# Fitting a nanobody to the helices of an ESAT-6-like protein

A helical surface poses an awkward chemical problem. Its backbone hydrogen bonds are largely satisfied internally, so a binder must work with the side chains, covering greasy ones without stranding their polar neighbours. Our site, on an ESAT-6-like protein from Eubacteriales, mixes leucine, valine, isoleucine and tyrosine with glutamine, serine and charged residues.

The target sequence: MGTYMKVSTQRLEEDKAAIQNELKGISQSVEELSQEMQLLGQTWEGPAWAAFQNQAASDIENMQAIYEKLSAYISHMEYAAREYRTCENQVGNLIDRIRI

The starting nanobody, 125 residues long: QVQLVESGGGSVQAGGSLRLSCVASGDTLSIKMVGWFRQAPGKEREGVAALDIIIDLTYYADSVKGRFTVSLDNAKNTVYLQMNSLKPEDTALYYCAARTNVRIIKVLGTDDWYWGQGTQVTVSA

Co-folded model of the target and the binder:
């Protein structure tokens, strides 16, 4: 019982950490791309530039969407972990009352 | 509903330091980002700093990088802005801000934030 619960929450924390690392990577990639676009935009112009800007904007919006979904998933994992701990405490309290 | 209450504003001479505090209450579990904005007289409100509280990632305006630090004390639901090496151009009404969604594009833009009432910071030459 207790060992099974401990393994479950440990797996949840490992998955959360992996997703947090992905979120950091996405944020860094968006920042780098935005900076490069700003620099190139100072001197580059014409139809090829416009096409590149459109593709880059689409990629950034896709990264934003992924970031939002992964952030929501982390929030759900944190909520689930809290609910597990609350339930475990309530069961423990009931058991302590019975053992008097 | 999220409520934000700022404190710690005041007057200081150029080169000085101030720390602003912002206590969040209400539906604080829905908050995904926090930040600080400022508005000088006759100017538009501008972003100063923001923090993605999920991954502890900070963003700063170029004008304050290296001088200002945003942080969060989760236990106290309190957001801080440490302001060092203050300049007269930092004089403004400073707003604490929170949002319930994350964005990584135009992070310091003014859209979709809940605002506090503001605290005045005055930096004299």
């Amino acid at each position: 019982m207790g060992t099974y619960m401990k393994v479950s929450t440990q797996r949840l924390e490992e998955d959360k950490a992996a997703i947090q690392n992905e979120l950091k990577g996405i944020s860094q990639s968006v920042e780098e791309l935005s900076q490069e676009m700003q620099l190139l935009g100072q001197t580059w112009e014409g139809p090829a530039w416009a096409a590149f800007q459109n593709q880059a904007a689409s990629d950034i919006e896709n990264m934003q969407a992924i970031y939002e979904k992964l952030s929501a998933y982390i929030s759900h994992m944190e909520y689930a972990a809290r609910e597990y701990r609350t339930c475990e405490n309530q069961v423990g309290n009931l058991i302590d009352r019975i053992r008097i | 509903q999220v409520q934000l209450v700022e404190s710690g504003g005041g007057s200081v001479q150029a080169g000085g330091s101030l720390r602003l505090s912002c206590v969040a209450s209400g539906d604080t579990l829905s908050i995904k980002m926090v930040g600080w904005f400022r508005q000088a007289p006759g100017k538009e409100r501008e972003g100063v700093a923001a923090l993605d509280i999920i991954i502890d990632l900070t963003y700063y305006a170029d004008s304050v990088k290296g001088r200002f630090t945003v942080s969060l004390d989760n236990a106290k639901n309190t957001v801080y802005l440490q302001m060092n090496s203050l300049k007269p151009e930092d004089t403004a009404l400073y707003y604490c801000a929170a949002r319930t969604n994350v964005r990584i594009i135009k992070v310091l833009g003014t859209d979709d934030w809940y605002w506090g009432q503001g605290t005045q910071v005055t930096v004299s030459a």

Numbering runs sequentially along each chain, without an antibody scheme. All structures and binding outcomes here come from computation rather than experiment.

The nanobody initially sets its CDR2 loop against target Gln20, Leu23, Lys24, Ser27, Tyr67, Ser71 and Ile74, while CDR3 meets Val30, Ile60, Gln64, Tyr67 and Glu68. Each mutant changes the nanobody and is compared with the baseline, the best design so far. Only an improvement is carried forward.

## Ile54Ala and Ile104Phe

Q: What happens when Ile54 in CDR2 shrinks to alanine and Ile104 in CDR3 becomes phenylalanine?

A: The mutant is predicted to bind worse. Ile54 lay against target Ser71 and Ile74, and Ile104 against Val30, Gln64 and Tyr67. No reliable pose emerges, so lost packing and added bulk are both possible causes.

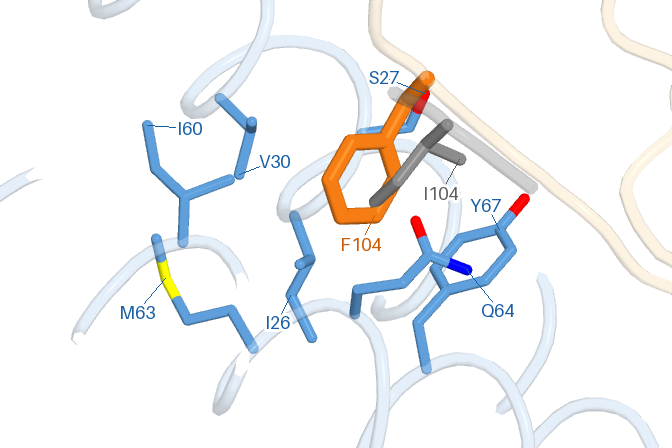
Ile104Phe is shown with target Val30, Gln64 and Tyr67, with the old side chain gray, the new one orange and the target's residues blue. Only one of the repeated predictions is pictured each time, with dashes for its possible hydrogen bonds; the text follows the consensus of the predictions, so the two can differ.

## Arg103Asp and Ile104Leu

Q: How do Arg103Asp and Ile104Leu, neighbours in CDR3, fare?

A: This pair is predicted to bind better and becomes the baseline. Leu104 keeps isoleucine's packing and backbone hydrogen bond to target Gln64, and also reaches Ser27, perhaps because it branches farther out. Position 103 only grazes the target with either charge. The two contributions cannot be separated.

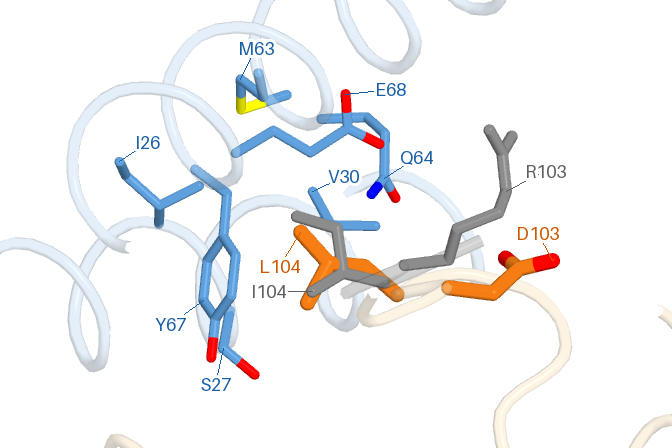
Ile104Leu and Arg103Asp appear with target Ser27, Val30, Gln64 and Tyr67.

## Ile55Asn and Ile105Met

Q: What about an amide in CDR2, Ile55Asn, with a flexible chain in CDR3, Ile105Met?

A: Predicted binding is about the same. Asn55 trades packing on target Gln20 and Lys24 for hydrogen bonds to Tyr67 and Ser71, while Met105 reaches beyond Ile60 to Val30 and Ser34. Nanobody Leu57 picks up target Lys24, but Ile54 loses its backbone bond to Gln20. Gains and losses may cancel.

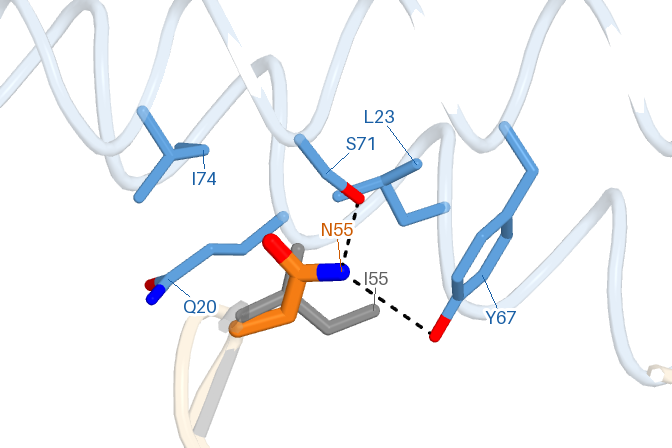
Ile55Asn is shown near target Leu23, Tyr67 and Ser71, with the old binder laid onto the new pose.

## Lys32Tyr and Ile55Leu

Q: What follows from Lys32Tyr in CDR1 together with Ile55Leu?

A: The mutant is predicted to bind much worse. Lys32 rested on target Ser71, and Ile55 on Gln20, Leu23 and Lys24. One mutation swaps a flexible cation for a ring and the other moves a branch, but without a credible pose the cause stays open.

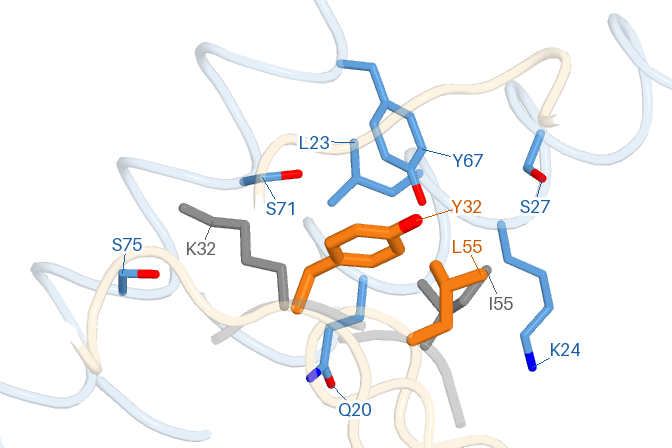
Lys32Tyr and Ile55Leu appear with target Leu23, Lys24, Ser71 and Ser75.

## Lys32Ser and Leu104Gln

Q: How does the nanobody respond to Lys32Ser and Leu104Gln?

A: It is predicted to bind much worse, with no dependable pose. Serine has little of lysine's reach toward target Ser71. Glutamine puts an amide where leucine covered target Val30 and Tyr67, and burying it could be costly.

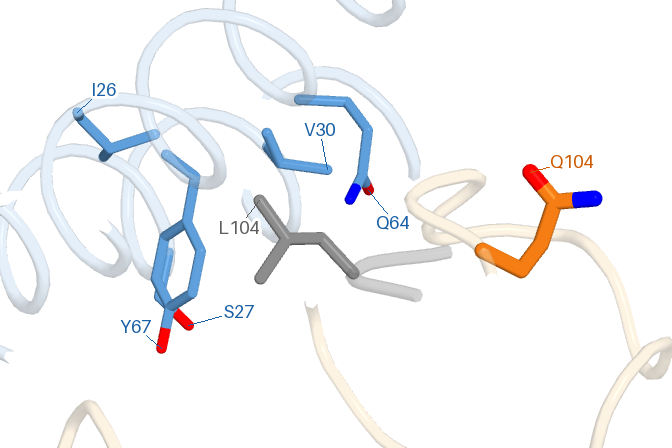
Leu104Gln is laid onto the earlier design's pose beside target Val30, Gln64 and Tyr67.

## Leu29Asp and Ile55Thr

Q: What if two hydrophobic residues turn polar, through Leu29Asp in CDR1 and Ile55Thr?

A: The mutant is predicted to bind better, and both mutations join the baseline. Thr55, branched like isoleucine, keeps target Leu23 and Lys24 but releases Gln20. Asp29 only brushes target Arg82, as leucine did. The benefit may be indirect: nanobody Lys32 now hydrogen-bonds to target Ser75, and Leu57 leans on Lys24.

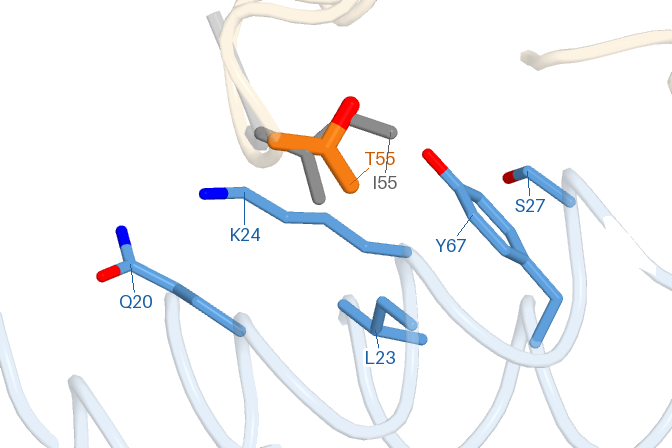
Ile55Thr is shown with target Gln20, Leu23 and Lys24.

## Ile54Val and Tyr59Leu

Q: What comes of trimming CDR2 with Ile54Val and Tyr59Leu?

A: This version is predicted to bind much worse and yields no convincing pose. Ile54 touched target Leu23 and Ile74, with its backbone bonded to Gln20. Tyr59 only skimmed target Ser27, although it hydrogen-bonded there in the starting design, which a leucine side chain cannot do.

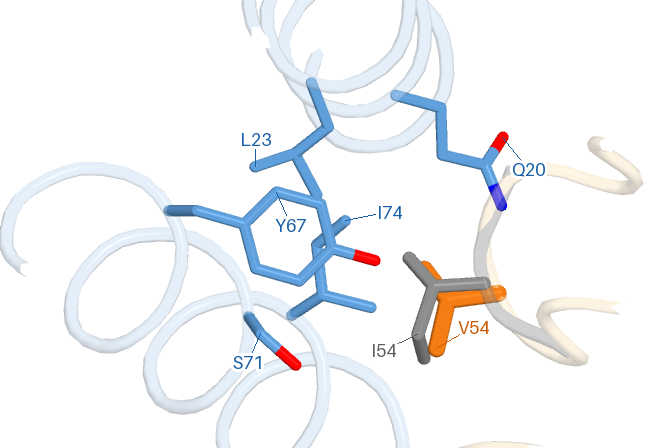
Ile54Val is laid onto the earlier design's pose near target Gln20, Leu23 and Ile74.

## Leu57Lys and Ile105Leu

Q: How does a new charge in CDR2, Leu57Lys, do alongside Ile105Leu?

A: The pair is predicted to bind better and is carried forward. Leu57 lay against target Lys24. Lys57 instead runs along Ser27, hydrogen-bonds to Gln28 and forms a salt bridge with Glu31. Position 105 touches target Ile60 either way, so lysine's match to this polar patch is the likelier explanation.

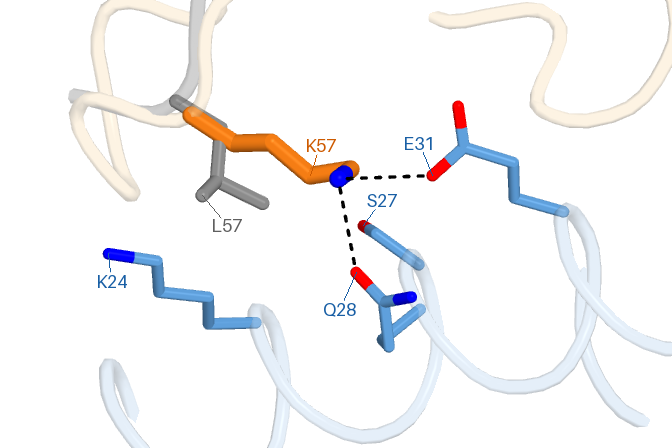
Leu57Lys appears with target Lys24, Ser27, Gln28 and Glu31.

## Thr55Pro and Leu105Ile

Q: What do Thr55Pro and Leu105Ile do together?

A: The mutant is predicted to bind much worse, without a trustworthy pose. Thr55 covered target Leu23 and Lys24, and Leu105 covered Ile60. Earlier baselines accommodated Ile105, so suspicion falls on proline, whose ring may distort CDR2.

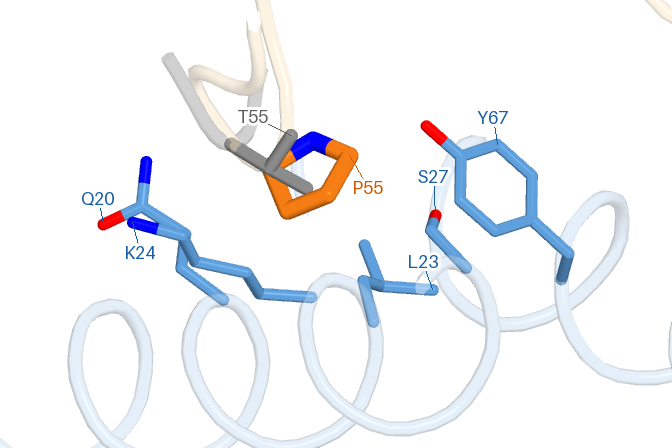
Thr55Pro is laid onto the earlier design's pose beside target Leu23 and Lys24.

## Thr28Val and Ile54Thr

Q: What is the effect of Thr28Val in CDR1 with Ile54Thr?

A: Predicted binding is essentially unchanged. Nanobody position 28 has no lasting contact in either form. Thr54 adds packing on target Ile74 and retains the bond to Gln20, which uses the nanobody's backbone and so need not depend on isoleucine.

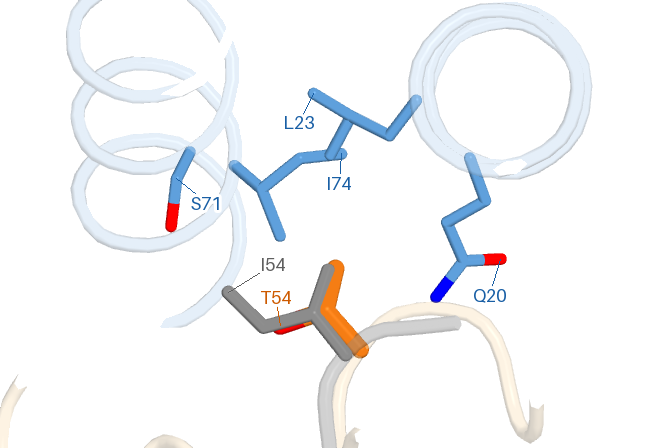
Ile54Thr is shown with target Gln20 and Ile74.

## Ile54Leu and Leu104Glu

Q: Where do Ile54Leu and Leu104Glu take the design?

A: It is predicted to bind much worse, and no reliable pose is found. Glutamate would bring a charge into leucine's place against target Val30 and Tyr67, a plausible penalty for shedding water. Leu54 might also disturb the backbone bond to target Gln20.

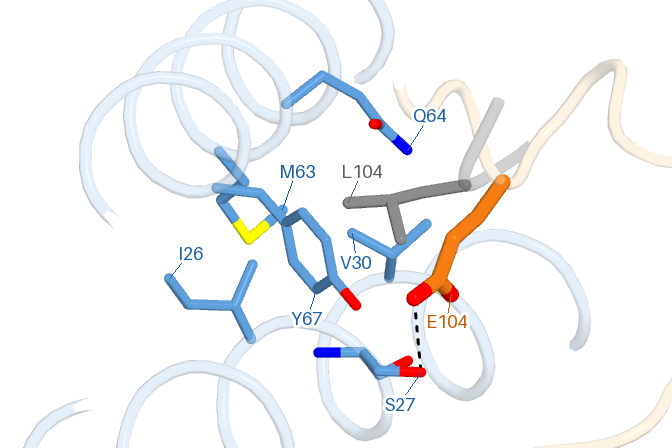
Leu104Glu appears with target Ser27, Val30, Gln64 and Tyr67.

## Thr55Ile and Val107Pro

Q: What happens with Thr55Ile and, in CDR3, Val107Pro?

A: This mutant is predicted to bind better and takes over as the baseline. Ile55 covers target Leu23 and Lys24 as threonine did, and position 107 has no persistent contact before or after. Nanobody Lys57 switches from packing on target Ser27 to hydrogen-bonding with it, and Tyr59 bonds there too. Proline may steady CDR3, though the contacts cannot show that.

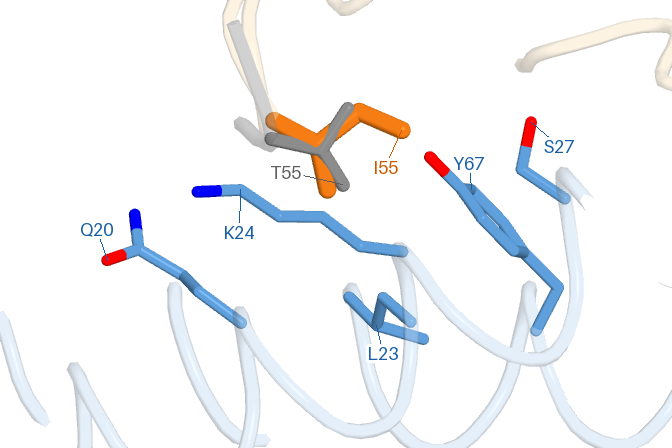
Thr55Ile is shown with target Leu23, Lys24 and Ser27.

## Val102Thr and Leu104Phe

Q: How does CDR3 take a hydroxyl and a ring, Val102Thr and Leu104Phe?

A: The mutant is predicted to bind much worse. Thr102 adds hydrogen bonds to target Glu68, Phe104 exchanges Ser27 for Ile26, and nanobody Ile55 gains target Tyr67. However, the bonds from nanobody Lys32 to target Ser75 and from Tyr59 to Ser27 disappear. The ring may fit locally while shifting the other loops.

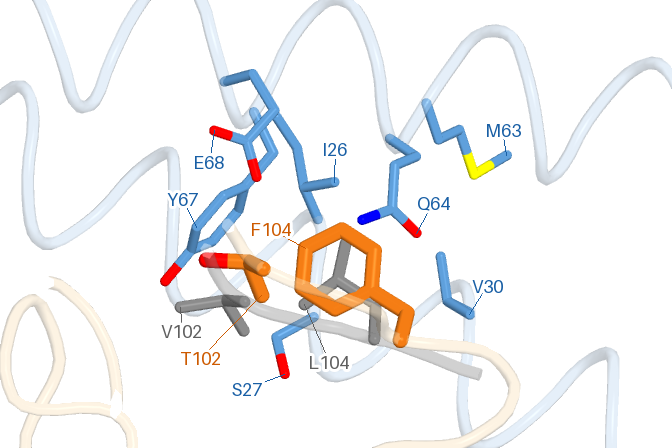
Leu104Phe and Val102Thr appear with target Ile26, Gln64, Tyr67 and Glu68.

## Tyr59Lys and Leu104Phe

Q: And when Leu104Phe is paired with Tyr59Lys?

A: This combination is predicted to bind much worse. Lys59 loses tyrosine's hold on target Ser27. Phe104 reaches target Ile26 but drops its backbone bond to Gln64, although nanobody Val102 gains one to Glu68. Nanobody Lys32 again lets go of target Ser75, which hints at the ring as a shared cause.

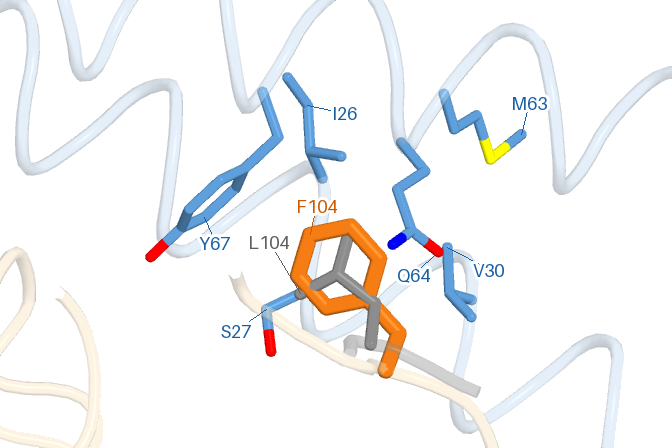
Leu104Phe is shown with target Ile26, Ser27, Val30, Gln64 and Tyr67.

## Ile54Val and Leu105Asn

Q: What does Ile54Val do in the company of Leu105Asn?

A: The mutant is predicted to bind about as well as the baseline. Val54 preserves the contacts with target Gln20 and Ser71, while Asn105 stays on Ile60 and adds a hydrogen bond to Ser34. Valine's tolerance here suggests that Tyr59Leu drove the earlier loss, though the baseline has since changed.

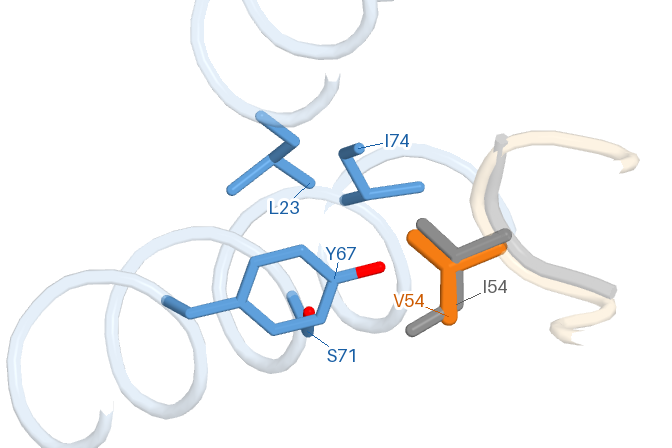
Ile54Val appears with target Leu23, Ser71 and Ile74.

## Asp52Leu and Ile55Val

Q: What results from Asp52Leu and Ile55Val in CDR2?

A: The pair is predicted to bind much worse and gives no credible pose. Leucine cannot reproduce Asp52's hydrogen bond to target Tyr67. Valine resembles the threonine that previously sat on target Leu23 and Lys24, making the lost aspartate the stronger suspect.

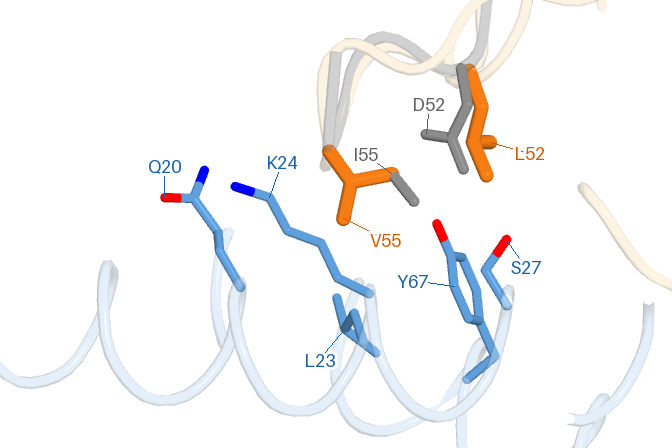
Asp52Leu and Ile55Val are laid onto the earlier design's pose near target Leu23, Lys24 and Tyr67.

## Lys32Ser and Ile55Trp

Q: How does shortening one side chain and enlarging another, Lys32Ser and Ile55Trp, turn out?

A: The mutant is predicted to bind much worse, with no dependable pose. Serine is probably too short for Lys32's bond to target Ser75, and tryptophan may crowd Leu23 and Lys24. Either could suffice.

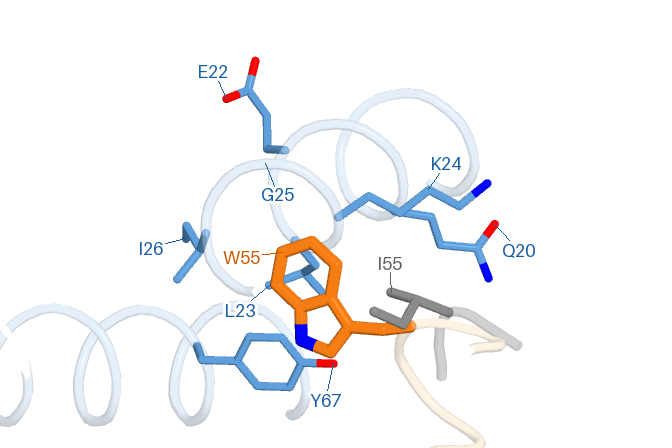
Ile55Trp is laid onto the earlier design's pose beside target Gln20, Leu23, Lys24 and Tyr67.

## The resulting design

The best design is the baseline set by Thr55Ile and Val107Pro. Relative to the start, it carries Leu29Asp, Leu57Lys, Arg103Asp, Ile104Leu, Ile105Leu and Val107Pro. It is predicted to bind much better, with moderate confidence in the modelled interface.

Its sequence: QVQLVESGGGSVQAGGSLRLSCVASGDTDSIKMVGWFRQAPGKEREGVAALDIIIDKTYYADSVKGRFTVSLDNAKNTVYLQMNSLKPEDTALYYCAARTNVDLLKPLGTDDWYWGQGTQVTVSA

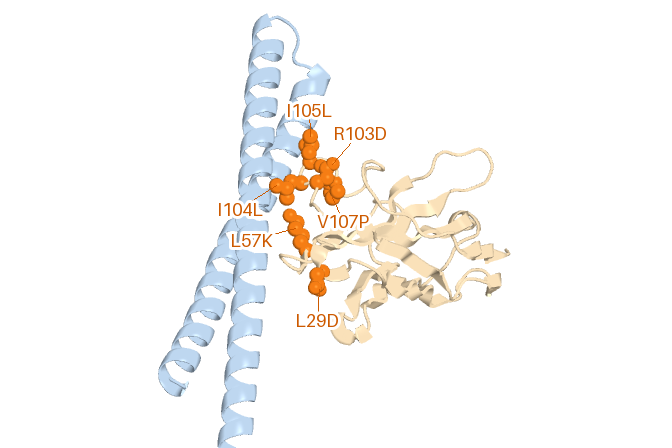
The final complex shows the target in pale blue, the binder in pale orange and the side chains that differ from the start as orange spheres.

## What this target wants from a binder

The predictions favor an aliphatic anchor among polar partners. Nanobody Leu104 covers target Ser27, Val30, Gln64 and Tyr67, with Val102 also on Tyr67, and both backbones bond to Gln64. Nanobody Ile55 covers target Leu23 and Lys24, where threonine also serves.

Around these, the favored pairings, nanobody first, are Lys32 with Ser75, Asp52 with Tyr67, Tyr59 with Ser27, and Lys57 with Ser27 and Glu31. Position 54, bonded through its backbone to target Gln20, accepts isoleucine, valine or threonine. Position 105, on target Ile60, accepts several hydrophobic side chains and even asparagine.

The predictions disfavor phenylalanine, glutamine or glutamate at nanobody position 104, proline or tryptophan at 55, and replacing Lys32, Asp52 or Tyr59. Because mutations came in pairs, each warning is an inference. New contacts alone are a poor guide: the favored designs add them while keeping all three loops engaged.